Nanobody design against an acidic helix of a Hydrogenophaga DUF4189 protein

The site on this DUF4189 domain-containing protein from Hydrogenophaga is a helical face crowded with carboxylates. Such groups are well hydrated and costly to bury, so a binder has to repay them for the water it displaces.

Target sequence: MLINWKWVSALSVASALAACGGGGDTTARGAIAVNMSNGYGAIVVNYTSQPEANSDVVDKCADDSGAGCAVILEFSGNGTCGSAAWAAGNGVWGVGSAGSKEVADSRALSQCIAKGGVSCEIPGWLETQCN

Starting nanobody: QVQLVESGGGLVQAGGSLRLSCAASGFTFASSNLRWYRQAPGKEREWVAAISRDPGPEYYADSVKGRFTISRDNAKNTVYLQMNSLKPEDTAVYYCNVRLRRSADLRELYWGQGTQVTVSA

Modelled complex:
Amino acid sequence: MLINWKWVSALSVASALAACGGGGDTTARGAIAVNMSNGYGAIVVNYTSQPEANSDVVDKCADDSGAGCAVILEFSGNGTCGSAAWAAGNGVWGVGSAGSKEVADSRALSQCIAKGGVSCEIPGWLETQCN
Amino acid sequence: QVQLVESGGGLVQAGGSLRLSCAASGFTFASSNLRWYRQAPGKEREWVAAISRDPGPEYYADSVKGRFTISRDNAKNTVYLQMNSLKPEDTAVYYCNVRLRRSADLRELYWGQGTQVTVSA
């Protein structure tokens, strides 16, 4: 009750500040980056900033792949999982996110197949991770 | 030995500008992503900006986007942070940082000593 006092009672001023920068957004953030040319990818989880997650996942992807990594999935929320499926047959990526690894994987595989991927699989080196 | 040395901090009035530099040595600078962090008194260290090794996007925290610009000069092994429209809330020690891959399974973070930025109302 009074525990909400500080941010509530300061809301006339703090509301403008909260609207401007929204302190308190500690939603967990994740990202997947891949190289479309060679099938390498990386995943990061549990960041508090989406731009930071994006920068770090591209860095991580580039360690193995070199140039050409780009973010293909952003996902947020505590417990939210991100997944990527790779079609080695014709170089297609599918992605998905969900509240469980099983559903995230199913979504990634379905998208890969819907995009015409040949032999869509979740790569062993790019395991599905959750926030 | 990896070294990161920040400079350019100081005292400035709100609305002013500063340019921070981070001189780097002991690793292949051109092959590394560089980052700026800051830590205000009594707060945890927070990420501010990053610049990739490739020609590509620069990344910014929402609180600084549009006011700060990260850049790099590979010939000088230096990363910069141009800070414009400074606010008292930007008062902090600013650190540059690199993550280096030491083996297939090992990445390590390296930090500079920091440079103090103080923005007076």

All structures here are computed, and each effect comes from comparing predicted interfaces, with nothing measured. Numbering runs sequentially along each chain, and substitutions always refer to the binder.

At the start, binder Arg35, Arg53, Arg99, Arg101 and Arg107 form salt bridges along the target's Asp56, Asp59, Asp63 and Asp64. Toward the other end of the helix, framework Tyr37 hydrogen-bonds to target Glu52, and framework Trp47 rests against target Pro51 and Glu52. This design is the current lead until a mutant displaces it.

R107Y replaces a CDR3 arginine that pairs with target Asp63. The substitution pushes predicted binding upward and is carried forward. Tyr107 hydrogen-bonds to the same aspartate, while binder Arg99 gives up target Asp56 and now bridges Asp59 and Asp63. With other arginines already around Asp63, a neutral donor may satisfy it with less crowding of positive charge.

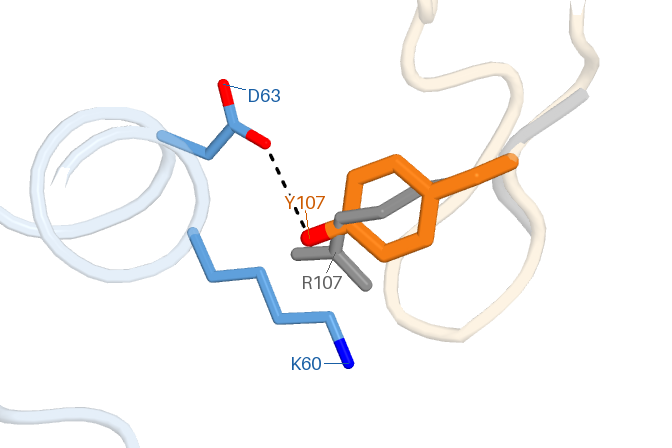
R107Y beside target Lys60 and Asp63, with the old side chain gray, the new one orange and target residues blue. Here and below, any dashes link polar atoms that lie close in one sampled model; some don't hold up in repeat predictions, and the text doesn't count them.

R53S+D54G alters CDR2, where Arg53 bridges target Asp59 and Asp63 and touches Ala62, and Asp54 lies against target Ala67. With both in place, predicted binding falls sharply, and no reliable pose emerges. Losing the arginine's charge and reach is a plausible cause, although the glycine could also loosen the loop.

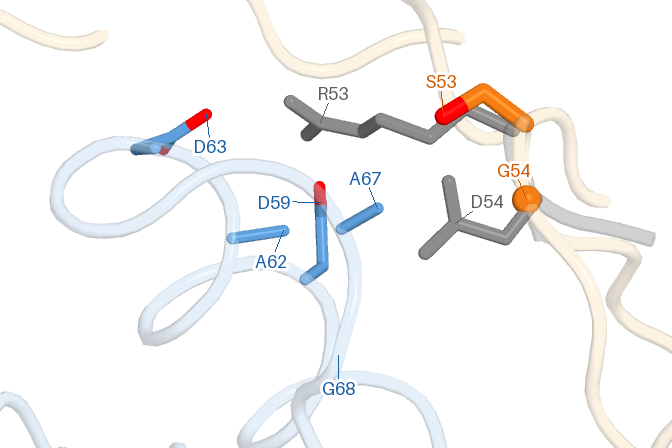
R53S+D54G laid onto the earlier pose, near target Asp59, Ala62, Asp63 and Ala67.

R53G+R99Y changes CDR2 Arg53 and CDR3 Arg99, both paired with target Asp59 and Asp63. Carrying these, the binder is expected to attach far less firmly, and it cannot be placed with confidence. The same aspartates lose positive partners from both loops, which a tyrosine hydroxyl probably cannot make up for.

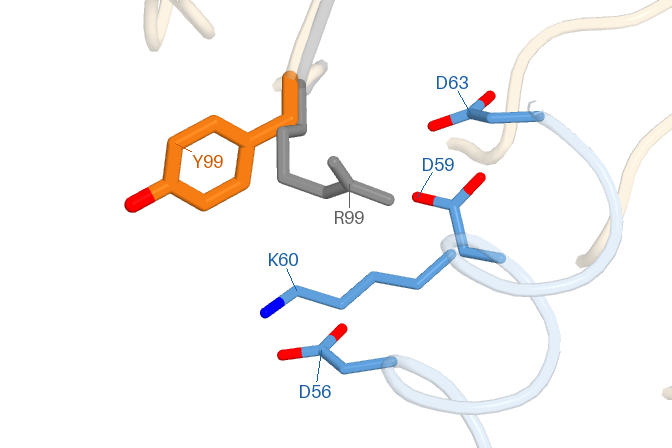
R99Y on the earlier pose, among target Asp56, Asp59, Lys60 and Asp63.

R35Y+Y59W exchanges CDR1 Arg35, which bridges target Asp56 and Asp59, and CDR2 Tyr59, which sits against target Asn54 and Ser55. Versus the current lead, this mutant is predicted to bind much more weakly. With no dependable pose, lost charge at one position cannot be separated from added bulk at the other.

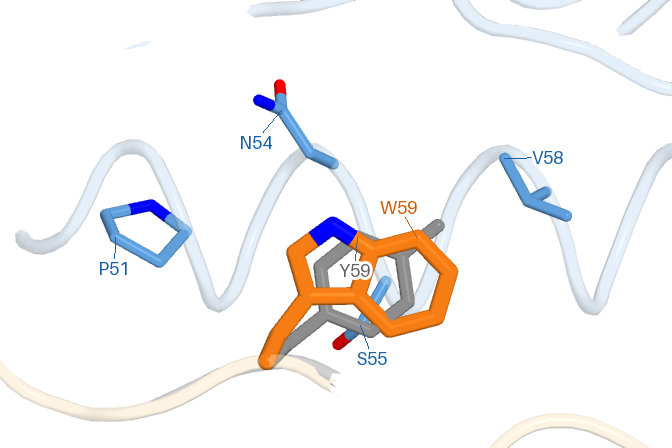
Y59W on the earlier pose, beside target Pro51, Asn54, Ser55 and Val58.

R99S changes only the CDR3 arginine that bridges target Asp59 and Asp63. It drives predicted binding steeply downward and leaves the pose unresolved. Here the loss belongs to one position, and the likely reason is that serine is too short and lacks the charge to engage the aspartates.

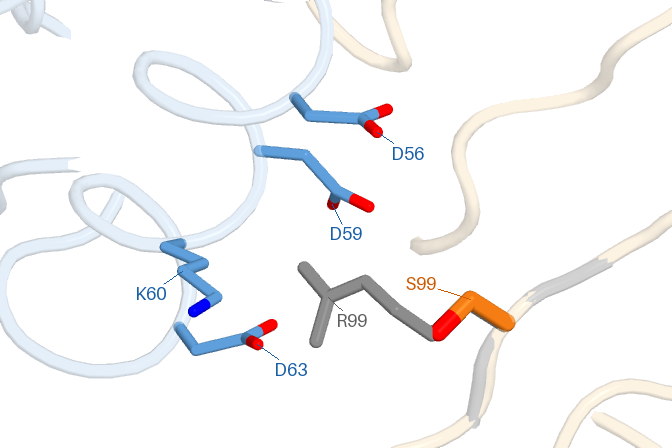
R99S on the earlier pose, facing target Asp56, Asp59, Lys60 and Asp63.

R53T+R99K returns to the two binder arginines that share target Asp59 and Asp63. With this pair in place, modelled binding drops a long way, again without a trustworthy pose. Keeping a positive charge at position 99 does not preserve the interface when Arg53 also goes, though lysine alone remains untested there.

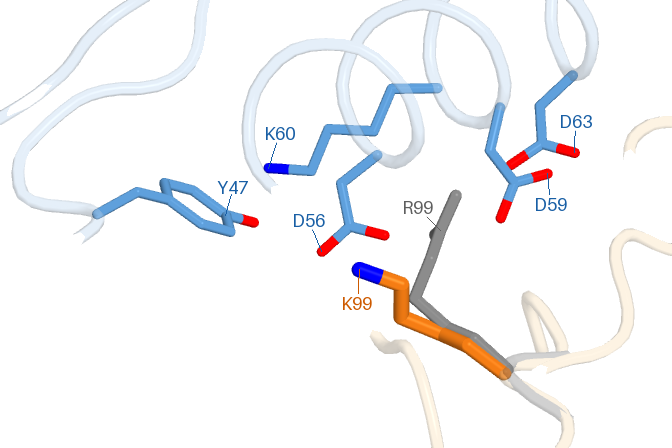
R99K on the earlier pose, near target Asp56, Asp59, Lys60 and Asp63.

R101K+A104S lies in CDR3. Arg101 pairs with target Asp64, rests on Asp63 and hydrogen-bonds to its backbone, while Ala104 has no steady contact. The mutant is expected to attach about as firmly as the current lead, which is retained. In a shifted pose, Lys101 keeps the salt bridge and packing, and Ser104 finds no partner. The backbone bond disappears, as does binder Tyr107's bond to target Asp63. A long cation may be enough at position 101.

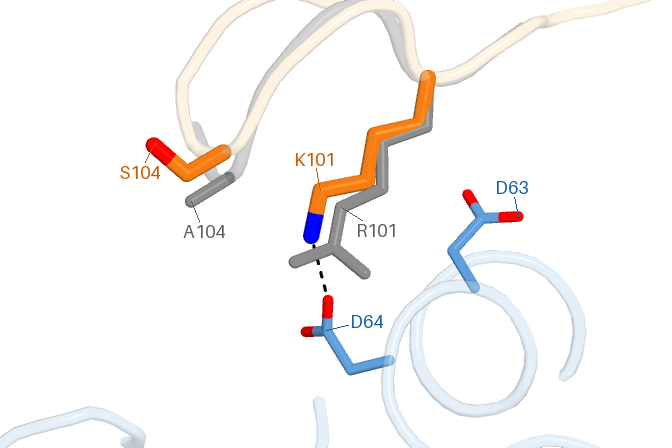
R101K+A104S with target Asp63 and Asp64, the old binder laid onto the new pose.

R35F+R53S replaces the binder arginines that link target Asp59 to Asp56 and to Asp63, respectively. Set against the current lead, the mutant is far weaker in the prediction and has no credible placement. Neither phenylalanine nor serine can form a salt bridge, so the aspartates are probably left poorly compensated.

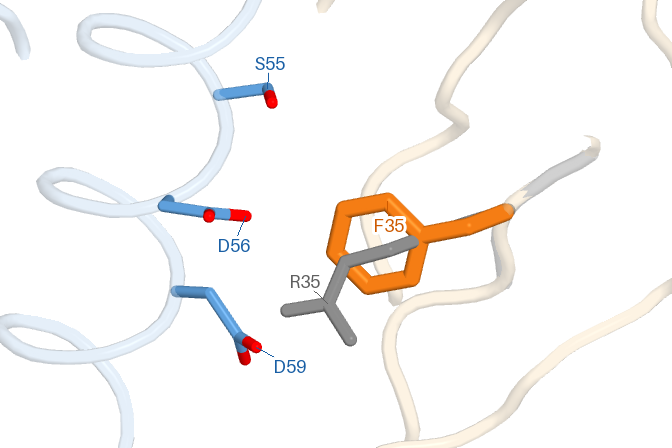
R35F on the earlier pose, beside target Ser55, Asp56 and Asp59.

N33S+S52H changes CDR1 Asn33, which leans on target Asp59, and CDR2 Ser52, which has no steady contact. Together they raise predicted binding, and both join Tyr107 in the current lead. The pose shifts, and Ser33 hydrogen-bonds to target Asp59. His52 bonds to the side chain and backbone of target Ser55 and fits against Ser55, Val58 and Asp59. The ring appears to fill unused space while satisfying polar groups, but this mutant cannot divide the credit.

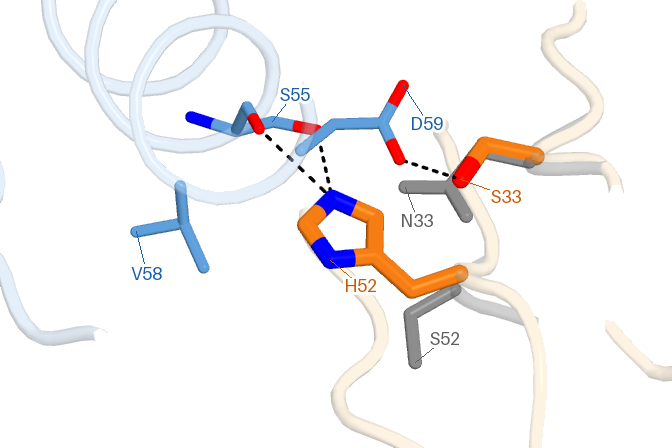
N33S+S52H with target Ser55, Val58 and Asp59, the old binder laid onto the new pose.

P55E+E58Q alters two CDR2 residues that make no lasting contact with the target. With them in place, predicted binding stays about level, and the current lead stands. Neither new side chain engages the target. A shift in pose lets binder Arg53 reach the backbone of target Asp59 and touch Ala62, evidently without net benefit.

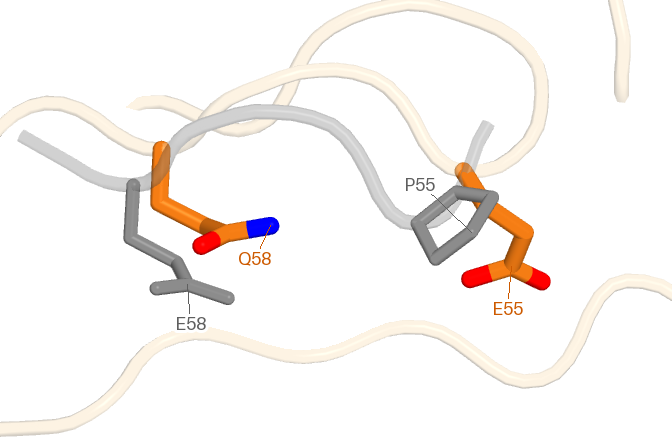
P55E+E58Q, with no target residue close enough to be drawn.

Y59R+D105E replaces binder Tyr59, which lies against target Asn54 and Ser55, and CDR3 Asp105, which has no steady partner so far. Carrying both, the binder is modelled to hold much less firmly. It adopts a different pose, with Arg59 against target Tyr40, Asp64 and Ser65, and Glu105 hydrogen-bonded to target Thr48 but close to the like charge of Glu52. Extra positive charge is apparently no guarantee on this acidic face, and losing the tyrosine's packing may help unseat the binder.

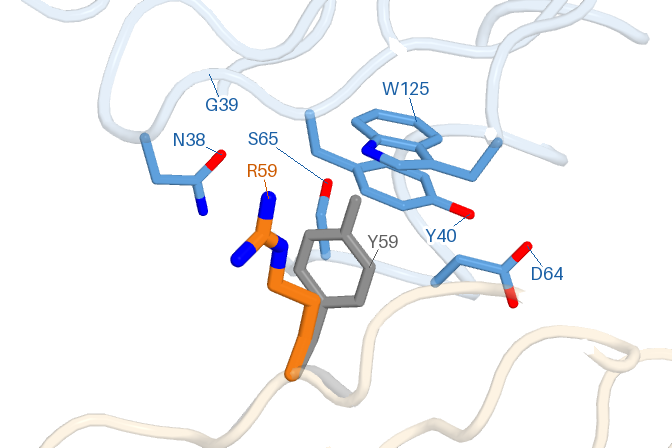
Y59R near target Tyr40, Asp64 and Ser65, the old binder laid onto the new pose.

P55E+L109P combines substitutions in CDR2 and CDR3, at positions that lack steady target contacts. Compared with the current lead, this mutant is predicted to bind tighter, and both are carried forward. Neither new residue makes a stable contact, but the pose adjusts. Binder Asp105 gains a salt bridge to target Lys60, and binder Arg53 bonds to the backbone of target Asp59. Meanwhile, binder Arg99 loses target Asp59, and binder Arg101 comes close to the like charge of Lys60. Proline may favor a useful CDR3 shape, since P55E accompanied no gain earlier, but L109P is never tested alone.

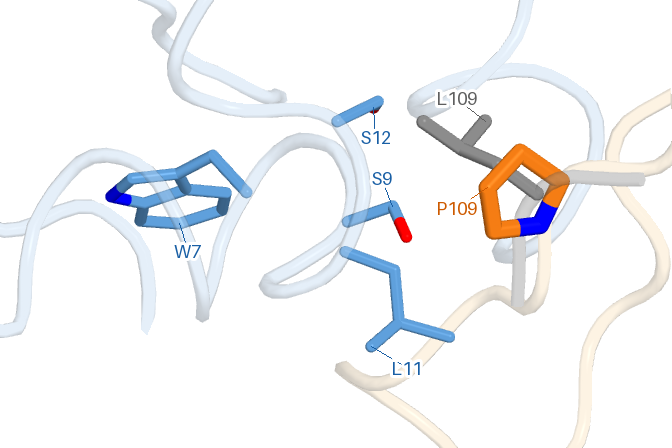
L109P with target Trp7, Ser9, Leu11 and Ser12.

A50N+P109H changes CDR2 Ala50, which only grazes target Ser55, and the newly installed Pro109, which has no direct partner. The pair sends predicted binding far downward. Asn50 hydrogen-bonds to target Ser55 and Asp56, His109 stays unengaged, and binder Arg99 regains target Asp59. However, the shifted pose loses the bridge from binder Asp105 to target Lys60 and the bond from binder Arg101 to the backbone of target Asp63. Crowding at position 50 or a reshaped CDR3 could each outweigh the new bonds.

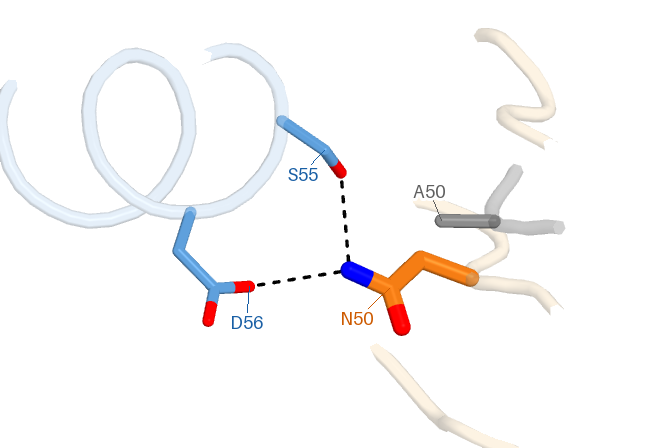
A50N beside target Ser55 and Asp56.

Y59R+D105L replaces binder Tyr59, still against target Asn54 and Ser55, and binder Asp105, now paired with target Lys60. With these in place, computed binding falls heavily, and no convincing pose remains. Leucine cannot pair with lysine, but Y59R also appeared in an earlier large loss, so either substitution may contribute.

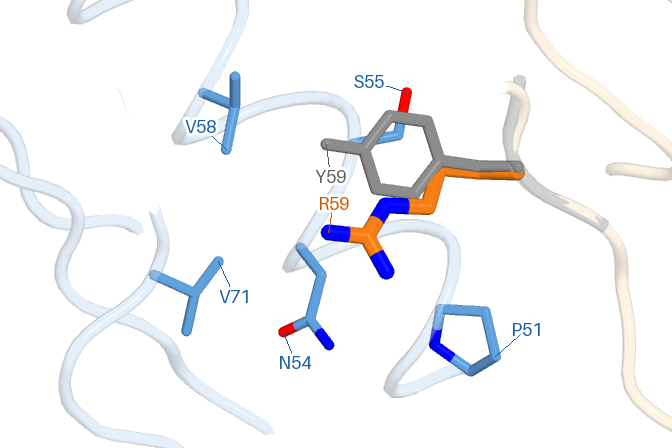
Y59R on the earlier pose, near target Pro51, Asn54, Ser55 and Val58.

D105G removes just the CDR3 side chain that bridges to target Lys60. The binder is then expected to attach less firmly. Gly105 has no steady contact, and as the pose moves, binder Tyr37 loses its hydrogen bond to target Glu52. The salt bridge probably helps in this lead, though glycine's flexibility may add to the cost.

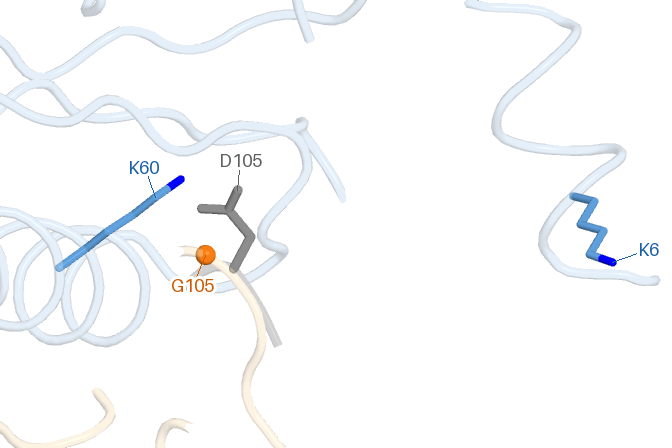
D105G with target Lys6 and Lys60.

H52L replaces the CDR2 histidine that hydrogen-bonds to target Ser55 and nestles against Val58 and Asp59. Next to the current lead, the mutant binds more weakly in the model. Leu52 touches only target Val58, and the shifted pose also breaks the links from binder Tyr37 to target Glu52 and binder Asp105 to target Lys60. Similar bulk seems insufficient without the polar ring.

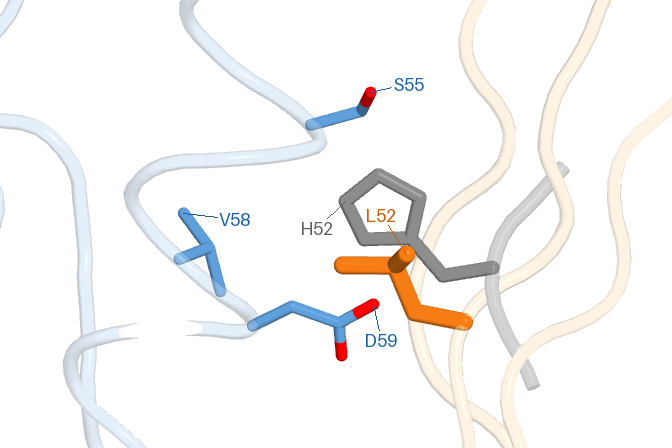
H52L beside target Ser55, Val58 and Asp59.

Y107F deletes the hydroxyl of the CDR3 tyrosine, which hydrogen-bonds to target Asp63 and lies against Lys60 and Asp63. This pushes predicted binding strongly downward. Phe107 still touches Asp63, but the pose slips, costing binder Arg101 its backbone bond and binder Asp105 its salt bridge. Both arginine and tyrosine can donate to a carboxylate, whereas phenylalanine likely covers it without compensation. Yet R101K+A104S lost the tyrosine's bond with little effect, so that bond may not be the whole explanation.

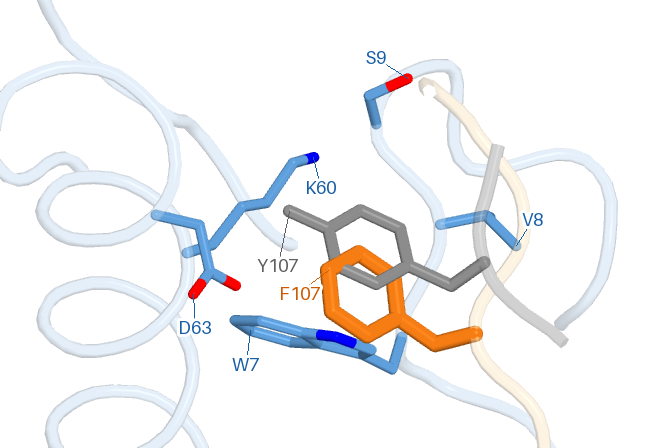
Y107F with target Lys60 and Asp63, and Trp7, Val8 and Ser9 nearby.

R35H+Y59G replaces binder Arg35, paired with target Asp56 and Asp59, and binder Tyr59, resting on target Asn54 and Ser55. With both in place, predicted binding declines steeply, and the pose becomes too uncertain to read. Histidine is shorter than arginine and mostly neutral, and glycine offers no side chain for packing, so both are plausible causes.

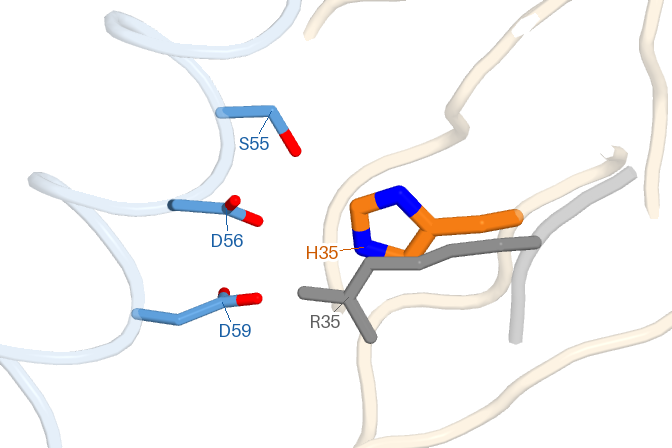
R35H on the earlier pose, facing target Ser55, Asp56 and Asp59.

The best design overall is N33S+S52H+P55E+R107Y+L109P. It has a confidently modelled interface and is predicted to bind far better than the starting nanobody.

Final sequence: QVQLVESGGGLVQAGGSLRLSCAASGFTFASSSLRWYRQAPGKEREWVAAIHRDEGPEYYADSVKGRFTISRDNAKNTVYLQMNSLKPEDTAVYYCNVRLRRSADLYEPYWGQGTQVTVSA

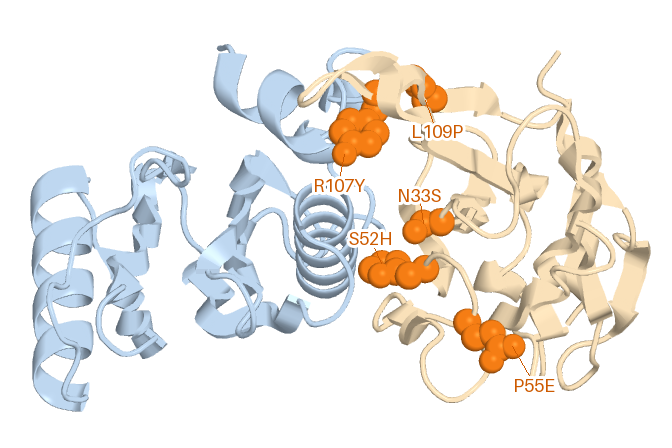
The final complex, with the target pale blue, the binder pale orange and side chains that differ from the start as orange spheres.

For this target, the predictions favor long, positive side chains facing its aspartates: binder Arg35 at Asp56 and Asp59, Arg53 at Asp59 and Asp63, Arg99 at Asp56 in the final pose, and arginine or possibly lysine at position 101 for Asp64. Every mutant lacking Arg35, Arg53 or Arg99 loses a reliable pose, although only Arg99 is tested alone.

Around that core, they favor polar side chains matched to their partners: binder Tyr107 for target Asp63, His52 for target Ser55, Ser33 for target Asp59, and the acidic Asp105 for target Lys60. Binder Tyr37, Trp47 and Tyr59 cover the target from Pro51 to Ser55; the first two are untested, and Tyr59 is only changed in pairs. Pro109 and a small residue at binder position 50 are worth keeping on less direct evidence. The predictions argue against stripping the central arginines, putting purely hydrophobic groups at binder positions 52 and 107, or assuming that an added charge or hydrogen bond will help when it comes with a disturbed pose.